User: The target is a UPF0758 family protein, SPO0054-like, or possibly one domain of it. Where does my nanobody sit on it?

Target: MNDGAIASIFCLKEIFDRILKAIGQSRKESLRVIYLDRSGHLIYEYIQDCGTIDRVPLYVREIIKQGLLIDASSIAISHNHPSGDTEPSKEDEDNTLTLAATCENVGMKLIDHIIVTQKSHFSFYDSGLL

Starting nanobody: QVKLQQSGGGLVQPGGSLRLSCAASESITYFNIMGWYRQAPGNQRELVATILDDGITVYADSVKGRFTISRDNAKNTVYLQMNNLEPGDTAVYYCNLLLDNSDGSVDNYWGQGTQVTVSS

This is the structural model for those sequences.
């Protein structure tokens, strides 16, 4: 039982691998919000299939309330770029920073945002943007 | 632009109580989170308590059962009632407002800080 500190990249990698298989080849943008407990185990996954995070006030409130309801310690988010370009848009960067700040305000942590495509991925954490 | 005015800090003996207040300069109708952070010398700033606009509260483990956060939306004011204070509660306490505007932007406002000192 040494996984208590593992809201970790290793647990997230397994979740990320499943998400890559699920949406990396999708022709539509899809968002996943992954909720983890203090042990780093997945406790809930929210799926939104119809776009980008362009209504931050509504999404942020819902993401936060869901996390508090289920006593999540951390979250990760992932979405695909049907274009195949893994580089985050300006909107992706702004939304990620907003969500990270809001998580801190309620004692949760946004541990990564991962953009997936058919052939590759981009990690905000690994790129130093988180 | 919203301004946050803090009041209520000071010096108190262990076991004592203080109440902090923080008033926002404008009515807030969008989604928002108000709360309190603290920073002791040599430490990182840490979350103490937050309260969402619908009344949901979050507390740091170190203050649960001793501190109570509340808000009066009519006065745009958040309160922190601090009971059974310990020397480890000594810090500068900062009021915070996260405001999620209707245009998708997020504003993050901080008060000026209020010293709380718990000393025998």
């Amino acid at each position: 039982m040494n996984d208590g500190a593992i809201a970790s990249i290793f647990c997230l990698k397994e979740i990320f691998d499943r998400i890559l298989k699920a949406i990396g080849q999708s022709r539509k943008e899809s968002l996943r919000v992954i909720y983890l407990d203090r042990s780093g185990h997945l406790i809930y996954e929210y799926i939104q299939d119809c776009g980008t995070i362009d209504r931050v006030p509504l999404y942020v409130r819902e993401i936060i309330k869901q996390g508090l309801l289920i006593d999540a310690s951390s979250i990760a988010i992932s979405h695909n770029h049907p274009s195949g370009d893994t580089e985050p848009s300006k909107e992706d960067e702004d939304n990620t920073l907003t969500l990270a700040a809001t998580c801190e305000n309620v004692g949760m942590k946004l541990i990564d945002h991962i953009i997936v495509t058919q052939k590759s991925h981009f990690s905000f954490y690994d790129s130093g943007l988180l | 632009q919203v301004k946050l005015q803090q009041s209520g800090g000071g010096l108190v003996q262990p076991g004592g109580s203080l109440r902090l207040s923080c008033a926002a300069s404008e009515s807030i109708t969008y989604f928002n989170i108000m709360g309190w952070y603290r920073q002791a010398p040599g430490n990182q700033r840490e979350l103490v308590a937050t309260i969402l606009d619908d009344g949901i509260t979050v507390y740091a483990d170190s203050v649960k059962g001793r501190f109570t956060i509340s808000r009066d939306n009519a006065k745009n004011t958040v309160y922190l009632q601090m009971n059974n204070l310990e020397p480890g509660d000594t810090a500068v306490y900062y009021c915070n407002l996260l405001l999620d505007n209707s245009d998708g932007s997020v504003d993050n406002y901080w008060g000026q800080g209020t010293q709380v000192t718990v000393s025998s």

Reply: On a mostly helical surface. One stretch of the target presents positively charged Arg61 and Lys65 beside hydrophobic Leu68, and another runs from Thr98 to Val106. Numbering is sequential along each chain and follows no antibody scheme. All structures and binding effects here are computed predictions, not measurements.

User: My first step is Phe31→Tyr in CDR1, where the ring rests against target Arg61. What happens to binding?

Reply: Predicted binding decreases sharply, and the nanobody has no reliable placement. Tyrosine adds only a hydroxyl, so there may be little room for a polar group at the ring's tip.

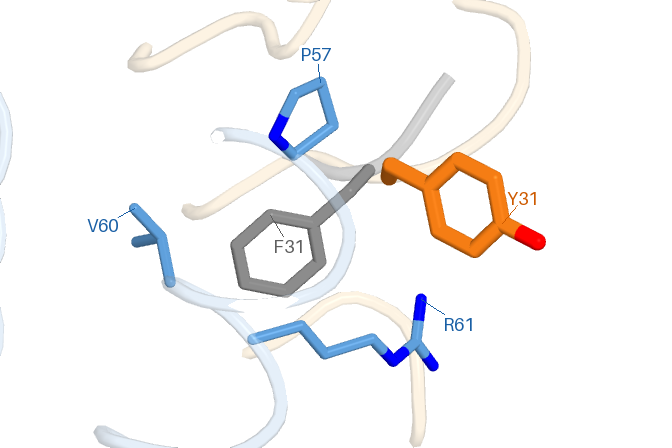
Phe31→Tyr laid onto the earlier pose, with the old side chain gray, the new one orange, and target Pro57, Val60 and Arg61 blue. In every panel, a dashed line is a polar contact in that particular model; the discussion ignores those that don't recur across predictions.

User: Binder Asp53, in CDR2, forms a salt bridge with the same Arg61 that Phe31 touches. If we make Phe31→Ser/Asp53→Asn, do we lose affinity?

Reply: Yes, predicted affinity falls steeply, with no dependable pose. Removing both ring and charge plausibly loosens the hold on the arginine, though their effects can't be separated.

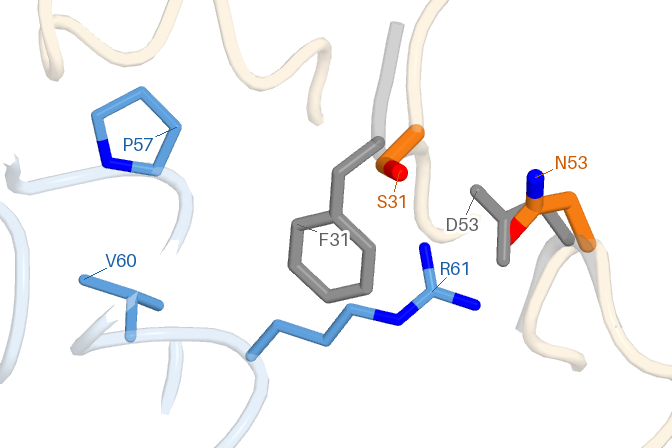
Phe31→Ser/Asp53→Asn laid onto the earlier pose, near target Pro57, Val60 and Arg61.

User: In CDR2, Ile56 touches target Lys65, and Val58 touches target Leu68 and Val106. What would you anticipate from Ile56→Thr/Val58→Gly?

Reply: A large predicted improvement, making this the best design so far. Thr56 lies against target Leu68 and Leu69, while Gly58 only grazes Leu68. Binder Ile33 and Thr50 gain contact with target Val106, and Thr50 also with Leu68, although Tyr37 and Thr50 lose their hydrogen bonds to target Asn105. The smaller residues may together let the nanobody settle onto the hydrophobic patch. Both carry forward.

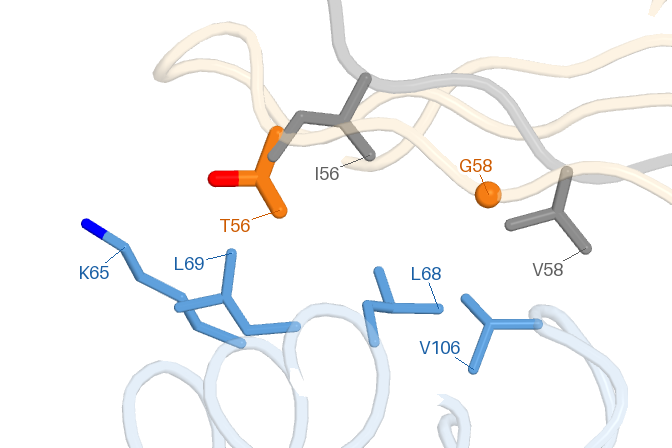
Ile56→Thr/Val58→Gly with target Lys65, Leu68, Leu69 and Val106.

User: Is binding worse or better with Asp53→Trp, replacing the salt-bridge partner of target Arg61?

Reply: Far worse than the best design so far, by prediction, and the pose is uncertain. Tryptophan cannot offset the arginine's charge, and its bulk may add to the problem.

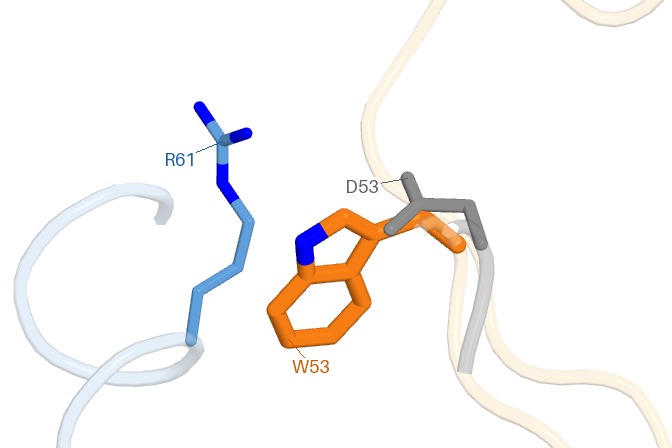
Asp53→Trp beside target Arg61.

User: Suppose I introduce Gly58→Ala, where glycine just brushes target Leu68. What happens to binding?

Reply: Computed binding decreases greatly. Alanine hardly reaches Leu68 either, while binder Thr50, Leu52 and Thr56 lose contact with target Leu68, Ile64 and Leu69, respectively. Since valine also sits here in the weaker starting design, even a small side chain may hold the surfaces apart.

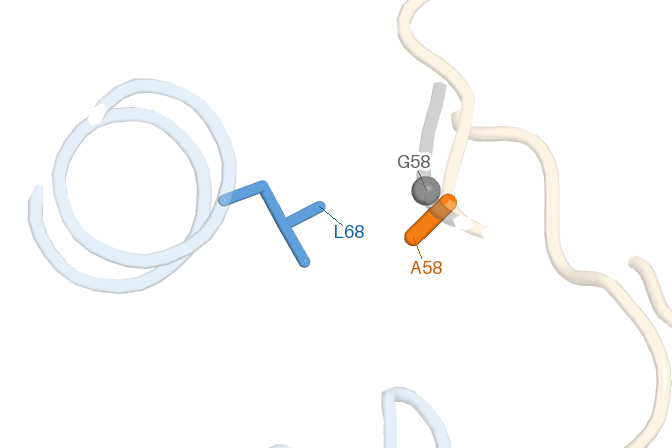
Gly58→Ala beside target Leu68.

User: Leu52 in CDR2 nestles among target Ile64, Lys65 and Leu68. If we make Leu52→Asp, do we lose affinity?

Reply: Yes, modelled affinity falls a long way, and no convincing complex emerges. Despite the nearby lysine, this spot seems to need hydrophobic contact, and burying a carboxylate is costly.

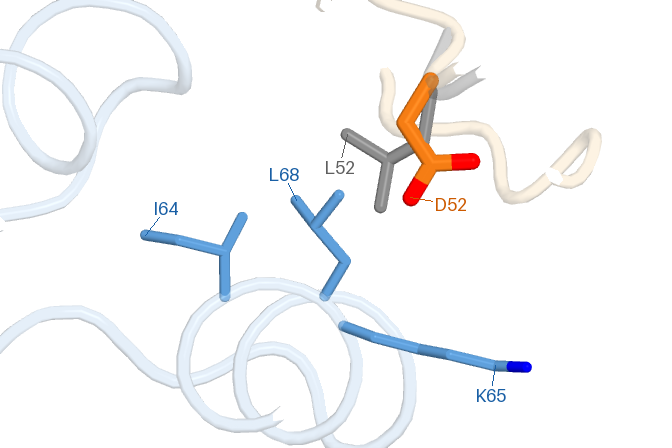
Leu52→Asp laid onto the earlier pose, among target Ile64, Lys65 and Leu68.

User: What would you anticipate from Phe31→Leu/Leu52→Ala, changing the ring on target Arg61 along with that same leucine?

Reply: A steep predicted decline, without a settled pose. Both replacements are nonpolar but smaller, which suggests that filling the space matters too. Either or both could be responsible.

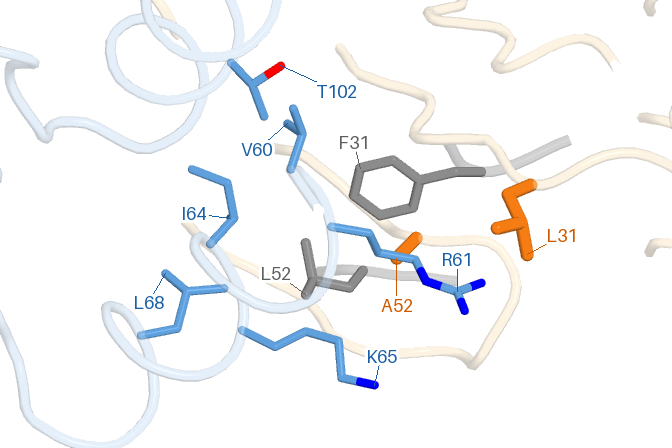
Phe31→Leu/Leu52→Ala with target Val60, Arg61, Ile64, Lys65 and Leu68.

User: Gly104 in CDR3 hydrogen-bonds through its backbone to target Thr98. Is binding worse or better with Gly104→His?

Reply: Neither; predicted binding is about the same. Histidine keeps the backbone bond, which probably explains the tolerance. The best design so far retains glycine.

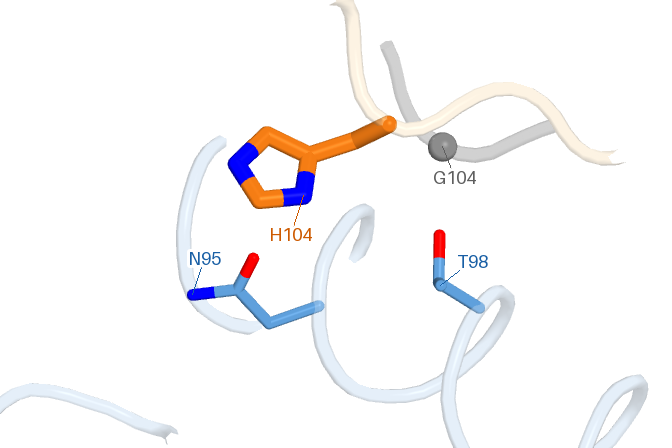
Gly104→His near target Asn95 and Thr98, with the earlier binder laid onto the new pose.

User: Say I introduce Phe31→Gln, replacing the ring against target Arg61. What happens to binding?

Reply: It is predicted to decrease sharply, leaving no trustworthy placement. A flexible, polar amide is probably a poor substitute for a flat aromatic face against arginine.

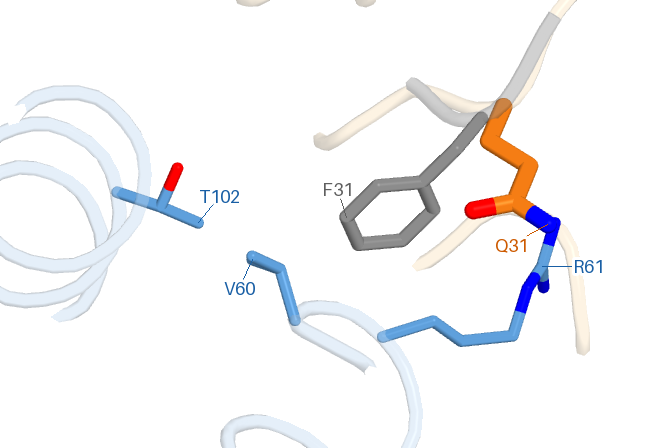
Phe31→Gln laid onto the earlier pose, near target Val60, Arg61 and Thr102.

User: Asn108 in CDR3 hydrogen-bonds to target Asn105. If we make Asn108→Gln, do we lose affinity?

Reply: No, we gain predicted affinity, and Gln108 joins the best design so far. It bonds to the same Asn105, so the contacts don't explain the gain, though the longer side chain might ease the geometry.

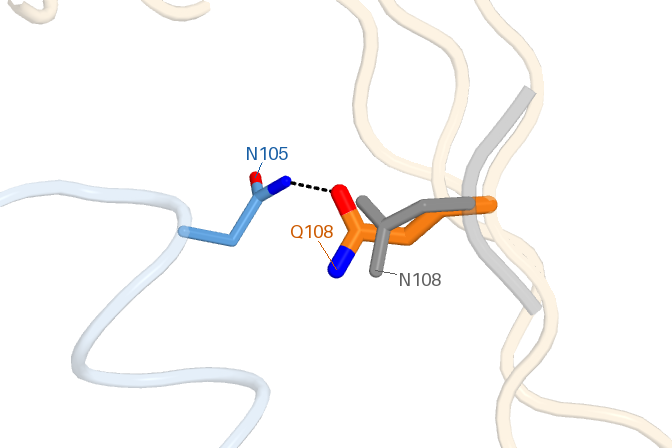
Asn108→Gln beside target Asn105.

User: Thr50 in CDR2 touches target Leu68 and Val106, and Asp53 pairs with target Arg61. What would you anticipate from Thr50→Asn/Asp53→Gln?

Reply: A large decline in computed binding, with the pose unresolved. This step removes a methyl group from the hydrophobic patch and a charge from the salt bridge, and either loss could matter.

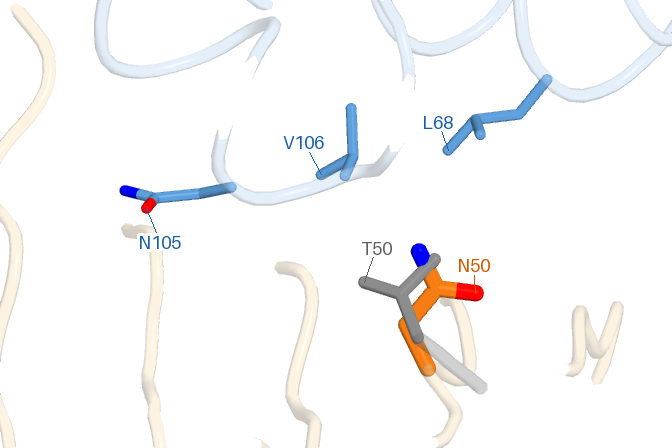
The Thr50→Asn mutation with target Leu68, Asn105 and Val106.

User: In CDR3, Leu98 lies against target Thr102 and Asn105, while Leu99 has no consistent target contact. Is binding worse or better with Leu98→Phe/Leu99→Ile?

Reply: Better, as modelled, and both mutations enter the best design so far. Phe98 covers target Ala101 as well as Thr102 and Asn105, while Ile99 still makes no lasting contact. The broader ring may fit the helix better, but an indirect effect of Ile99 on the loop can't be excluded.

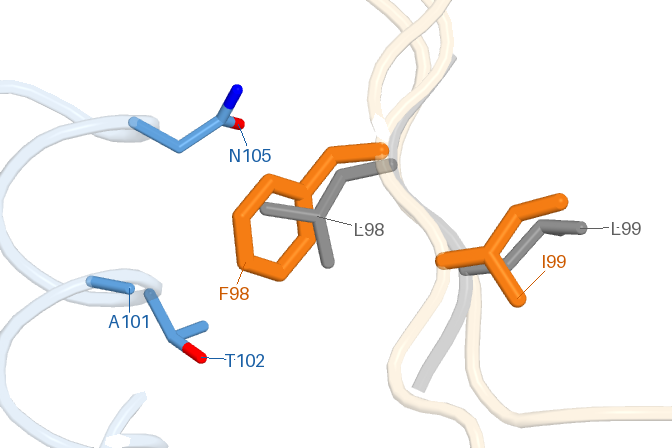
Leu98→Phe/Leu99→Ile with target Ala101, Thr102 and Asn105.

User: Suppose I introduce Leu52→Tyr, where leucine meets target Ile64, Lys65 and Leu68. What happens to binding?

Reply: Predicted binding decreases heavily, and the nanobody finds no clear position. The long, rigid side chain may not fit a space that suits leucine.

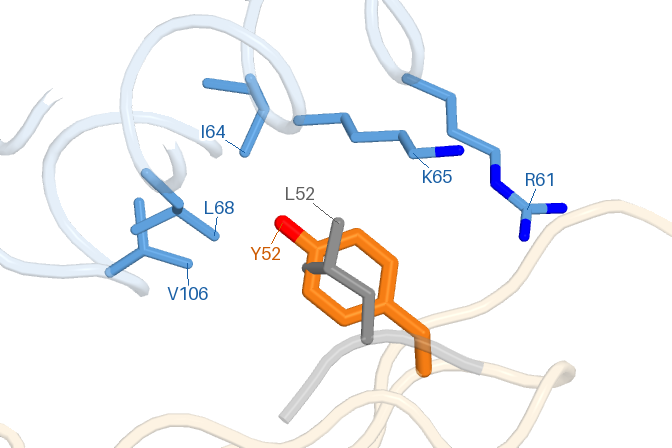
Leu52→Tyr with target Arg61, Ile64, Lys65, Leu68 and Val106.

User: In CDR3, Asp100 rests on target Thr98, and Gln108 now only skims target Asn105. If we make Asp100→Val/Gln108→Lys, do we lose affinity?

Reply: Yes, expected affinity falls sharply, with no reliable complex to inspect. Both mutations make the binder more positive, which may be a poor match for a site bearing arginine and lysine. A change in loop shape is also possible.

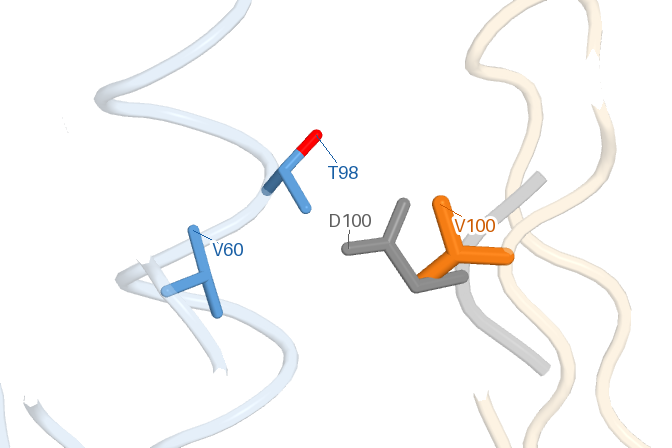
The Asp100→Val mutation laid onto the earlier pose, near target Val60 and Thr98.

User: Binder Leu52 touches target Ile64, Lys65 and Leu68, and its CDR2 neighbor Asp54 forms a salt bridge with that lysine. What would you anticipate from Leu52→Gly/Asp54→Pro?

Reply: A severe decline in predicted binding, with no well-defined pose. Glycine removes the hydrophobic side chain, proline removes the charge, and either may reshape CDR2.

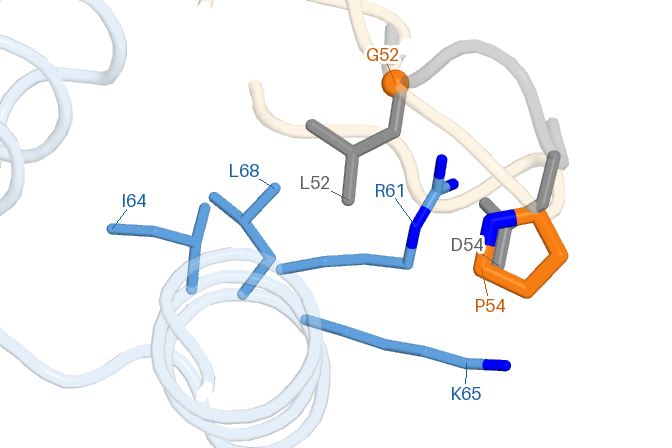
Leu52→Gly/Asp54→Pro laid onto the earlier pose, near target Arg61, Ile64, Lys65 and Leu68.

User: Is binding worse or better with Thr50→Arg/Asp53→Glu, where threonine contacts target Leu68 and Val106 and aspartate pairs with target Arg61?

Reply: It is predicted to be far worse than for the best design so far. Glu53 keeps the salt bridge, while Arg50 touches target Val106 and hydrogen-bonds to its backbone but no longer reaches Leu68. A long, charged side chain may disturb the hydrophobic patch, although glutamate's extra length could also contribute.

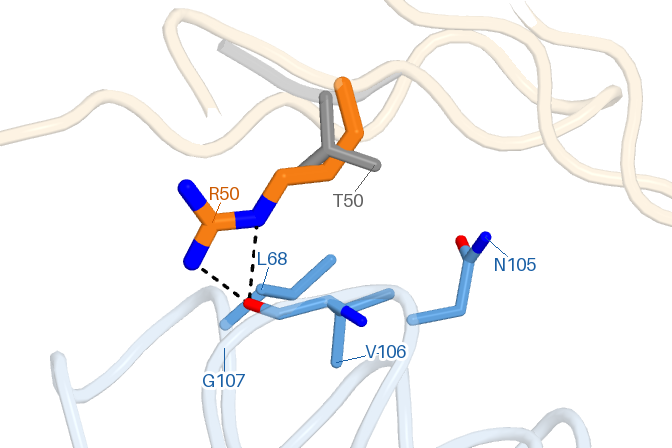
The Thr50→Arg mutation with target Leu68, Asn105, Val106 and Gly107.

User: Which design is best overall?

Reply: The one carrying Ile56→Thr/Val58→Gly/Leu98→Phe/Leu99→Ile/Asn108→Gln, which is predicted to bind far better than the start.

Its sequence: QVKLQQSGGGLVQPGGSLRLSCAASESITYFNIMGWYRQAPGNQRELVATILDDGTTGYADSVKGRFTISRDNAKNTVYLQMNNLEPGDTAVYYCNLFIDNSDGSVDQYWGQGTQVTVSS

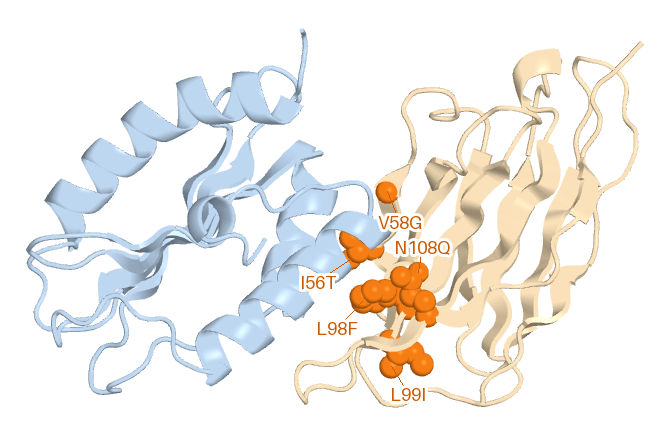
The whole complex, with the target pale blue, the binder pale orange, and side chains that differ from the start as orange spheres.

User: What does this target want from a binder?

Reply: The predictions favor a snug hydrophobic center with acidic residues at its edge. Binder Leu52, Thr50 and Thr56 cover the patch formed by target Ile64, Leu68, Leu69 and Val106, with Gly58 apparently leaving room for a close approach. Binder Phe31 lies against target Val60 and Arg61, while Asp53 and Asp54 pair with target Arg61 and Lys65.

In CDR3, they favor Phe98 over target Ala101, Thr102 and Asn105, accompanied by Ile99, and glutamine rather than asparagine at 108. Position 104 makes its contact through the backbone and accepts glycine or histidine. Binder Tyr37 and Asn96 hydrogen-bond to target Asn105, and framework Asp61 and Lys64 pair with target Arg38 and Asp71, though no step tests those positions.

They argue most directly against tyrosine or glutamine at binder position 31, aspartate or tyrosine at 52, tryptophan at 53, and even alanine at 58. Shrinking 31 or 52, placing larger polar residues at 50, and making CDR3 more positive also look unfavorable, but that evidence comes only from paired mutations.